Side-chain replacements in a nanobody designed against tRNA 2-thiouridine synthesizing protein A

The target was tRNA 2-thiouridine synthesizing protein A from Gammaproteobacteria, modelled with the sequence: MDSSQLKIVTIDAIGQPCPMPLLMLKRALKANSITETKFHLISSDENSEVDILRYCQLHHLQCRFQMISDHEFHYEIAQNMQD

The starting binder was a nanobody (VHH) of 117 residues: EVQLVESGGGLVQTGGSLRLSCTASGSISGFYFMGWYRQVPGTQYELVAGIYSDGGLLYEDSVKGRFTISRDNAKNTLYLQMNSLKPEDTGMYYCAGFDLYSDLDSWGQGTQVTVSS

Co-folded model of the target and the binder:
Amino acid sequence: MDSSQLKIVTIDAIGQPCPMPLLMLKRALKANSITETKFHLISSDENSEVDILRYCQLHHLQCRFQMISDHEFHYEIAQNMQD
Amino acid sequence: EVQLVESGGGLVQTGGSLRLSCTASGSISGFYFMGWYRQVPGTQYELVAGIYSDGGLLYEDSVKGRFTISRDNAKNTLYLQMNSLKPEDTGMYYCAGFDLYSDLDSWGQGTQVTVSS
């Protein structure tokens, strides 16, 4: 595999209340190789931060959170580089 | 496949209390998250209170200190104790459950809560 770029999977969870953004992330993780894929999740529910960050911490996934506005939250999720 | 049925709604005066019940047709212990949602007219469902499978709780800010979510896995029932009710709590209240392995969520038909001034 050419390692210069990972596949990017976008998960659009705008309008989905907790815990739907997390469930959508789980489906995407199940359907894609974590070693080949970066996930970009977009949510409009402020409670998604609790779900997403908790899940990533428990499963040792890298997660970068960014609040774009009061109604738009972005998460970049990828395999943690540490074993 | 698990059916949820809400009960306990009704008409109550400001400052009153109601207890909502959500009875499942099967085990609720498999749900990752169960919640009470209310529909804001003309918009999407709003989460009022939720409970995770490990016991973690979520409450909307406007209901903290007034509402309490709880569950009884042996009775396959989710509860919402609603105290110090206000007219702005008026709405249709729905029970929902979400598992981690299915694309399907489970929703009840709703129970009306009306708070008069």

The site comprised a target loop bearing Gly15, Pro17, Cys18 and Pro19, and two helical stretches. One presented the nonpolar Met20, Leu22 and Leu23, followed by the basic Lys26, Arg27 and Lys30; the other presented Asn47, Val50, Asp51, Arg54 and Tyr55. Residues were numbered sequentially along each chain, without an antibody numbering scheme. All structures and outcomes came from computational prediction, and none from an assay.

In the starting model, the binder's Tyr32 and Phe33 in CDR1, and Phe98 in CDR3, covered the nonpolar surface between target Cys18 and Leu23, while framework residues Tyr37, Gln44 and Leu47 lay against the target loop. In CDR2, Tyr52 and Asp54 faced target Asp51 and Arg54, and in CDR3, Leu100 and Asp103 faced target Lys26 and Arg27. Each mutant was made from, and compared with, the best design so far, termed the reference.

Taken as a pair, Y32R/F98M appeared to disfavor binding in the prediction. Binder Tyr32 had rested against target Leu22, and Phe98 against Pro19, Met20 and Leu23, but the mutant could not be placed reliably. Exchanging two aromatic rings for flexible chains, one of them charged, may have left this nonpolar patch poorly covered, although neither replacement could be blamed individually.

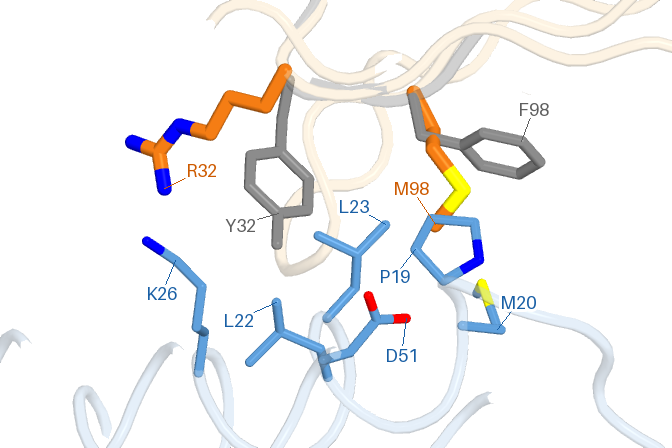
Y32R/F98M laid onto the reference pose, with old side chains in gray, new ones in orange, and target Pro19, Met20, Leu22, Leu23, Lys26 and Asp51 in blue. These views use one predicted model apiece and draw its polar contacts as dashes; the text goes by what most predictions agree on, which may be fewer bonds.

For D103S, the computed verdict was an impaired binder. Asp103 had lain against target Arg27 and formed a salt bridge with it. No dependable pose emerged for the mutant, but serine, being short and neutral, probably offered neither a complementary charge nor enough surface to make up for its absence.

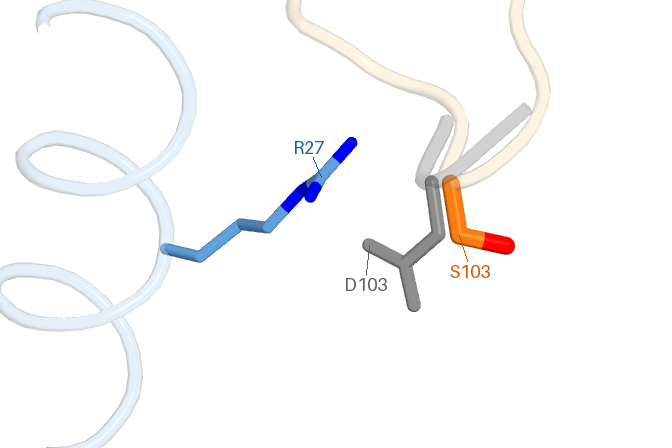
D103S laid onto the reference pose beside target Arg27.

Judged against the reference, the predicted effect of F33P was a reduction in binding. The ring of Phe33 had covered target Cys18 and Pro19, and the position of the mutant on the target was uncertain. Proline restricts the backbone and has little reach, so it may have both distorted CDR1 and withdrawn that cover.

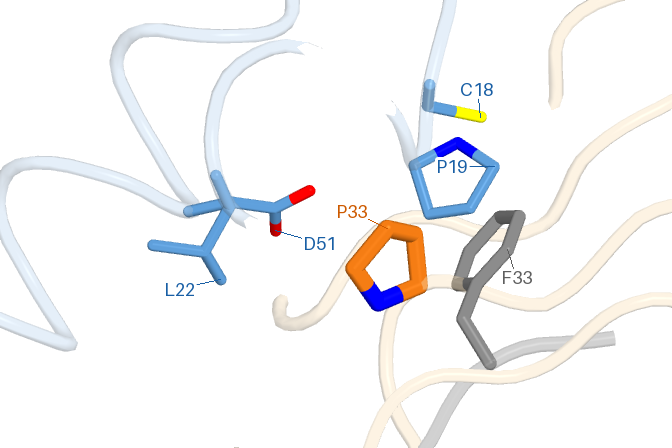
F33P with target Cys18, Pro19, Leu22 and Asp51.

The likely effect of L58G/L100F, as modelled, was weaker binding. Leu58 in CDR2 had only grazed target Cys18 and Asn47, whereas Leu100 had packed against Lys26. Glycine could have loosened CDR2, or the larger phenylalanine could have fitted poorly against the helix. Without a trustworthy model of the new complex, the cause remained open.

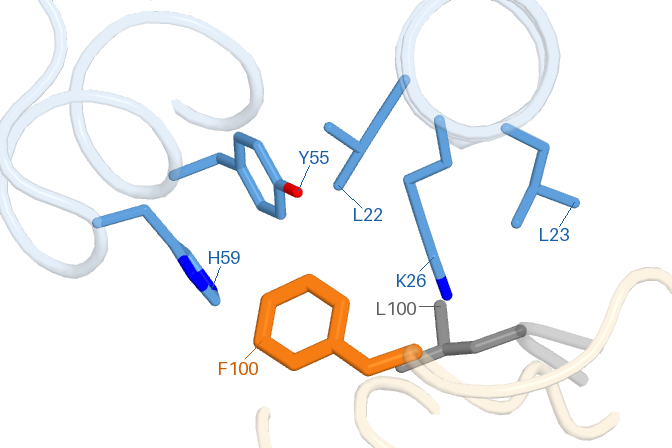
L100F with target Leu22, Leu23, Lys26, Tyr55 and His59.

The expectation from the calculation was that F98W weakened binding. Phe98 had sat against target Pro19, Met20 and Leu23, and the tryptophan mutant found no well-defined placement. Since aromatic character was preserved, the result suggested that size and shape mattered here, with the larger indole perhaps exceeding the available room.

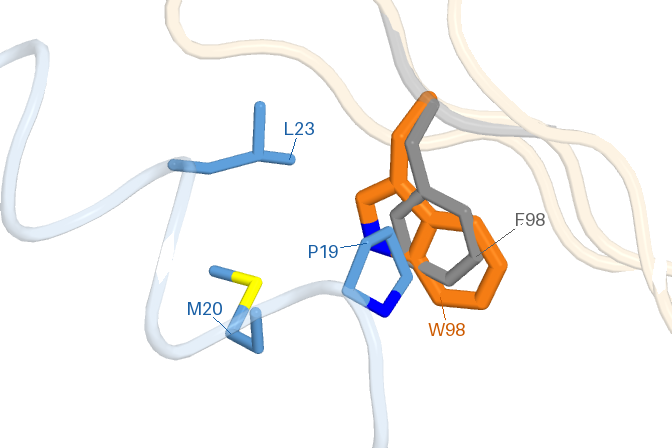
F98W superimposed on the reference pose, with target Pro19, Met20 and Leu23.

Considered together, Y52I/D54E appeared to work against modelled binding. Tyr52 had leaned on target Asp51 and hydrogen-bonded to it, while Asp54 had formed a salt bridge with Arg54. The new contacts could not be assigned with confidence. An isoleucine side chain cannot form a hydrogen bond, and glutamate holds its charge farther from the backbone, so either might have disturbed this polar region.

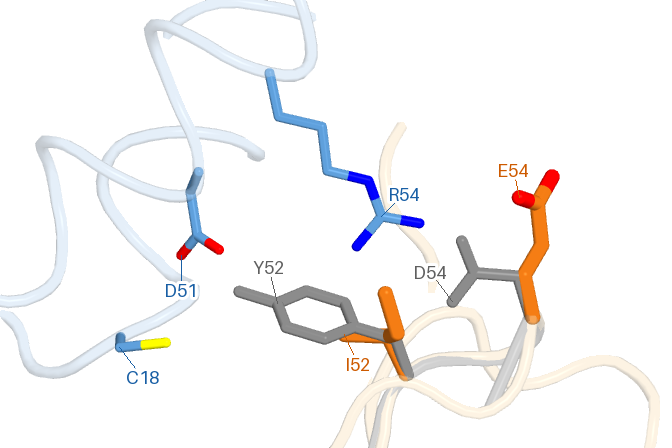
Y52I/D54E laid onto the reference pose, with target Cys18, Asp51 and Arg54.

The G30S/L57I mutant was predicted to be a roughly equivalent binder. Neither position 30 in CDR1 nor position 57 in CDR2 touched the target consistently, before or after replacement, which probably explained the tolerance. The packing of binder Tyr52 against target Asp51 was lost without evident cost. The starting design remained the reference.

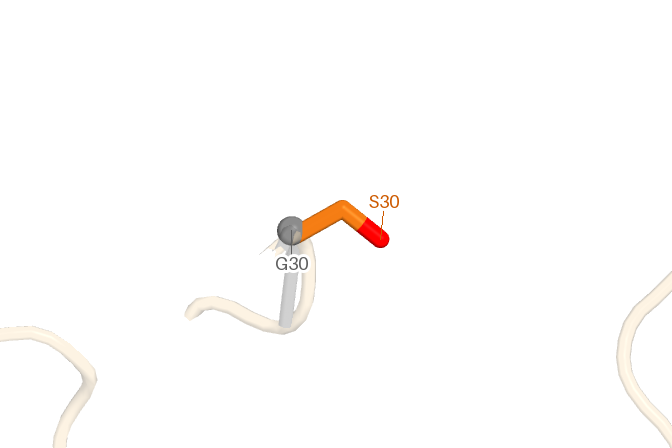
G30S, with the earlier binder laid onto the new pose and no target residue near enough to draw.

Relative to the reference, the computed effect of Y52R/Y101A on binding was a large improvement. Where Tyr52 had offered target Asp51 packing and a hydrogen bond, Arg52 formed a salt bridge. Together with the pairing of binder Asp54 and target Arg54, this gave CDR2 a charge pattern complementary to the helix. Tyr101 in CDR3 had made no persistent contact, and Ala101 only brushed target Lys26.

Elsewhere, binder Tyr32 gained packing against target Pro19 and Asp51, and Leu100 against Leu22, while framework Leu47 lost its contact with Cys18. The salt bridge was a plausible source of the gain, but removing the bulky Tyr101 might also have let the loops settle closer. Both replacements were carried forward in the new reference.

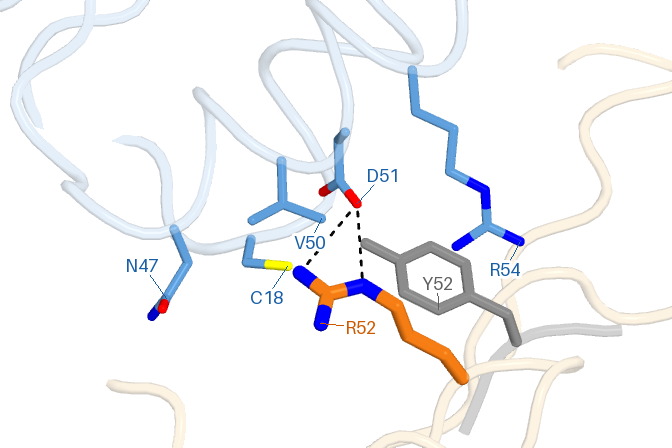
Y52R with target Cys18, Asn47, Val50, Asp51 and Arg54.

The predicted consequence of R52Y/D103W was much weaker binding. The restored Tyr52 hydrogen-bonded to target Asp51 and lay against Arg54, but the salt bridge to Asp51 was gone. In the reference, Asp103 had formed salt bridges with target Lys26 and Lys30 and a backbone hydrogen bond to Arg27; Trp103 merely packed against the lysines. Binder Tyr32 also lost its packing against Pro19 and Asp51, Phe33 lost Cys18, and binder Asp61 came near the like-charged target Glu46. These scattered changes suggested a shifted interface, which could not be attributed to either replacement alone.

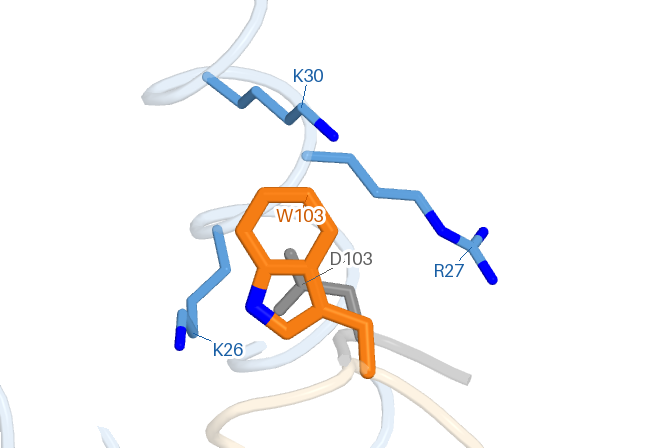
D103W with target Lys26, Arg27 and Lys30.

The best estimate from the model was that F33H/R52Y weakened binding. His33 kept the contact with target Pro19 but not that with Cys18, and binder Leu58 also ceased to pack against Cys18. Tyr52 again met target Asp51 through a hydrogen bond and packing instead of a salt bridge. Both mutants that restored this tyrosine had thus fared worse, consistent with a preference for arginine, although each carried another replacement.

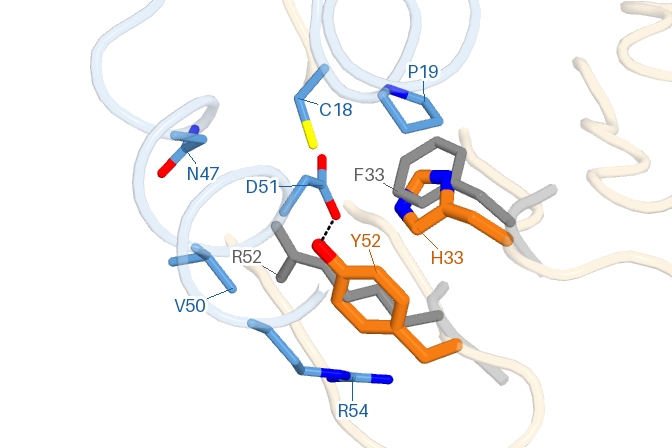
F33H/R52Y with target Cys18, Pro19, Asn47, Val50, Asp51 and Arg54.

Taken on its own, D54E appeared to disfavor predicted binding. Glu54 retained the salt bridge that aspartate had made with target Arg54, and binder Asp103 even gained packing against Lys30, so the contacts did not explain the result. One possibility was that the longer, more flexible side chain paid a higher conformational price for the same interaction.

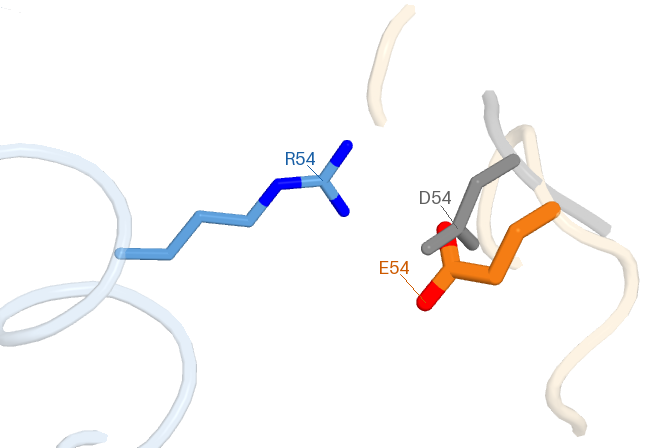
D54E beside target Arg54.

For Y32P/L100T, the verdict of the prediction was a severely impaired binder. Tyr32 had packed against target Pro19, Leu22 and Asp51 and hydrogen-bonded to Asp51. Leu100 had lain across Leu22 and Lys26, with a backbone hydrogen bond to the latter. The mutant yielded no credible pose. Proline removed the ring and hydroxyl, and threonine was shorter and more polar than leucine, so both may have reduced the cover over target Leu22.

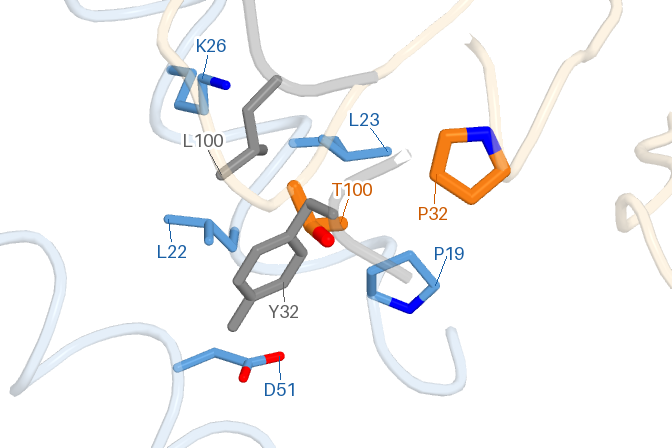
Y32P/L100T with target Pro19, Leu22, Leu23, Lys26 and Asp51.

Set against the reference, the modelled effect of F33L on binding was about neutral. Leu33 still packed against target Pro19, although both it and binder Leu58 lost their packing against Cyst18's side of the loop. A medium-sized nonpolar side chain therefore seemed sufficient here, in contrast to the proline tried earlier. The same contacts had been lost in F33H/R52Y, whose decline was thus more plausibly due to histidine's polarity or the missing arginine. Phe33 was retained.

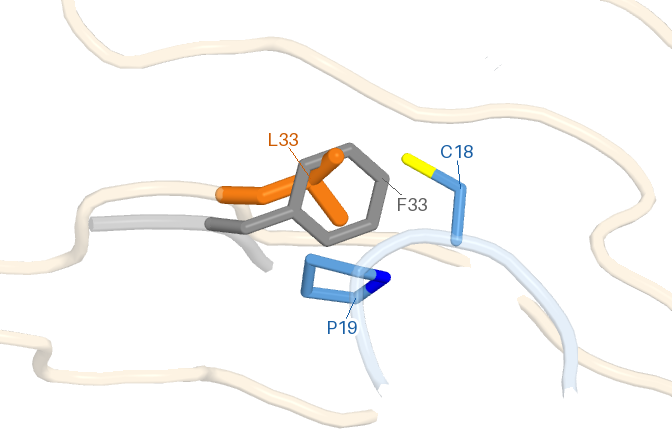
F33L with target Cys18 and Pro19.

The likely result of L100V/D105W, by computation, was far weaker binding. Leu100 had contacted target Leu22 and Lys26, and Asp105 in CDR3 had formed a salt bridge with Arg27; the arrangement of the mutant complex was unresolved. Valine may have been too short to span the surface that leucine covered, while tryptophan put a large neutral ring in place of a complementary charge. Their contributions could not be separated.

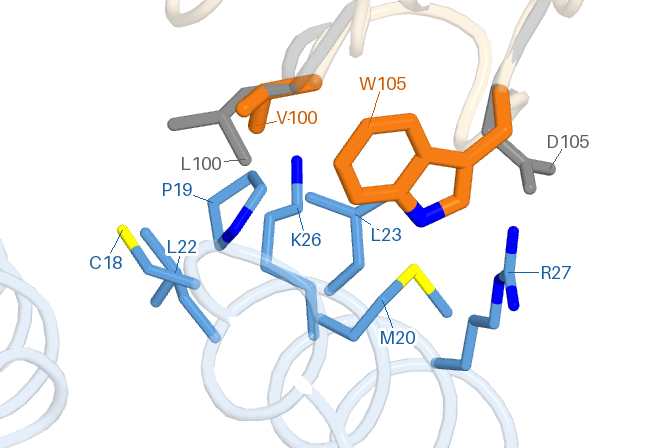
L100V/D105W laid onto the reference pose, with target Cys18, Pro19, Met20, Leu22, Leu23, Lys26 and Arg27.

The prediction for D103M was that it strengthened binding. Met103 gave up the salt bridges of Asp103 with target Lys26 and Lys30, kept the backbone hydrogen bond to Arg27, and extended its packing from Lys26 to Arg27 and Lys30. Lysine and arginine carry their charges on long hydrocarbon stems, against which a flexible methionine can lie. Such packing may have outweighed the salt bridges, which often contribute little when exposed to water. Serine, tried in the starting design, would have been too small to compensate in this way, and the rigid tryptophan had not engaged Arg27. D103M was carried forward in the new reference.

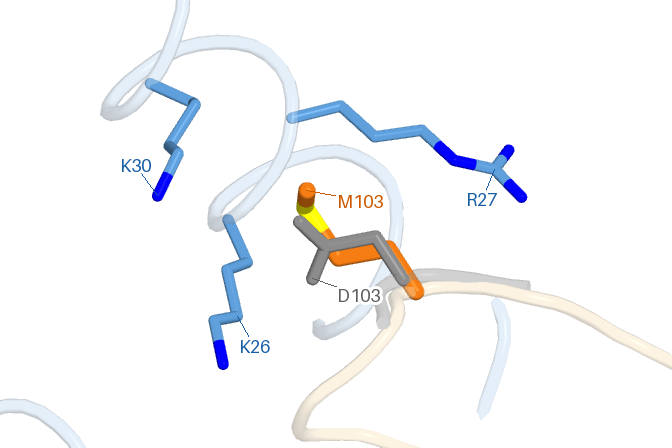
D103M with target Lys26, Arg27 and Lys30.

In isolation, Y32L appeared strongly unfavorable to computed binding. Tyr32 had linked the nonpolar and polar parts of the site, packing against target Pro19, Leu22 and Asp51 while hydrogen-bonding to Asp51. The mutant could not be positioned with any certainty. Leucine preserved hydrophobicity but presumably lacked the reach and the polar tip needed for this role.

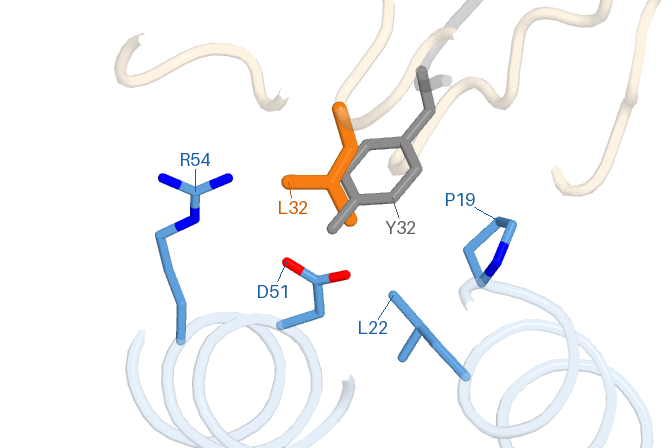
Y32L with target Pro19, Leu22, Asp51 and Arg54.

The R52S mutant was classed by the prediction as a greatly impaired binder. In the reference, Arg52 had formed the salt bridge with target Asp51, rested against Val50 and hydrogen-bonded to the backbone of Asn47. No reliable complex was obtained with serine, which was uncharged and probably too short to replace these interactions. This single replacement gave the most direct evidence for the importance of the arginine.

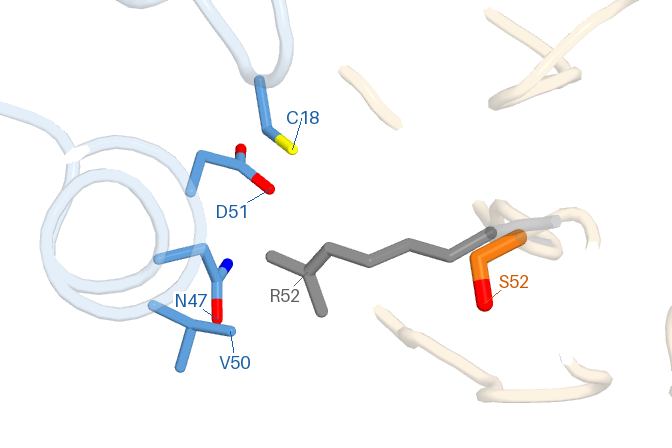
R52S superimposed on the reference pose, with target Cys18, Asn47, Val50 and Asp51.

Compared with the reference, the predicted effect of Y32F was a large reduction in binding. Phe32 still packed against target Pro19 and Leu22, but lost both the hydrogen bond and the packing with Asp51. Binder Arg52 also lost its contacts with Asn47 and Val50, and Leu58 its packing against Cys18. Because only a hydroxyl had been removed, its bond to target Asp51 seemed to help hold the neighboring CDR2 contacts in place.

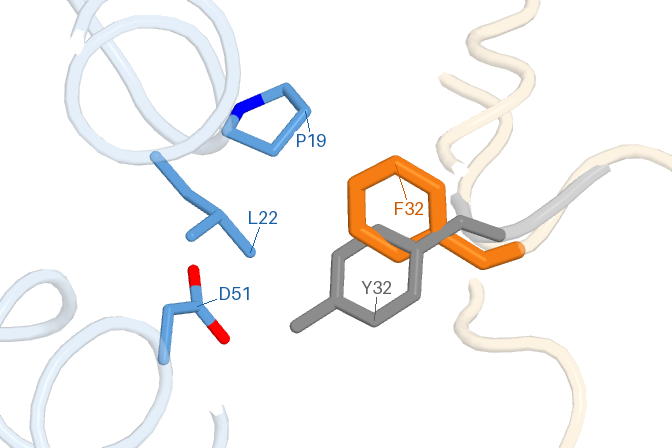
Y32F with target Pro19, Leu22 and Asp51.

The best design overall was Y52R/Y101A/D103M, which was predicted to bind far better than the starting nanobody, with moderate confidence in the modelled interface. Its sequence was: EVQLVESGGGLVQTGGSLRLSCTASGSISGFYFMGWYRQVPGTQYELVAGIRSDGGLLYEDSVKGRFTISRDNAKNTLYLQMNSLKPEDTGMYYCAGFDLASMLDSWGQGTQVTVSS

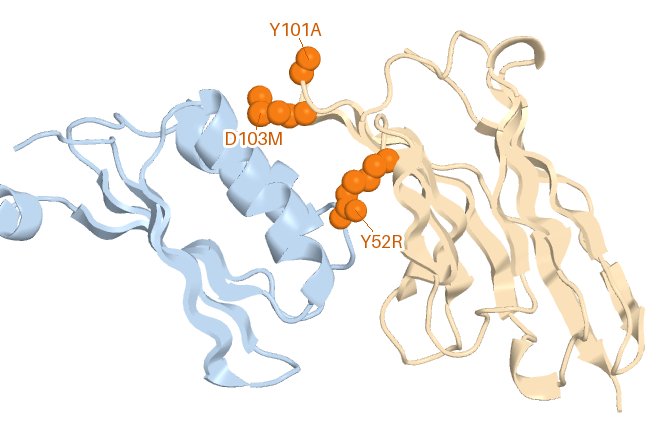
The whole final complex, with the target in pale blue, the binder in pale orange and the side chains of Y52R/Y101A/D103M as orange spheres.

Overall, the predictions favored a binder that engaged target Asp51 with both a tyrosine at position 32 and an arginine at position 52, and that paired target Arg54 with aspartate rather than glutamate at position 54. On the nonpolar patch around target Pro19, they favored phenylalanine at position 98 and accepted phenylalanine or leucine at position 33. Along the basic helix, they favored a long, flexible, nonpolar methionine at position 103. Leu100 and Asp105 also seemed worth keeping, although each was changed only alongside another residue. The separate value of Ala101 was not established, nor was that of framework Tyr37 and Gln44, which remained against the target loop.

The changes to avoid, according to the same predictions, were loss of the hydroxyl at binder position 32, loss of the long cationic side chain at 52, proline at 33, a larger ring at 98 and a small polar residue at 103. Chemical similarity was an unreliable guide, since the conservative Y32F, D54E and F98W were all disfavored, whereas a methionine lying along the target's basic side chains was preferred to an aspartate matching their charge.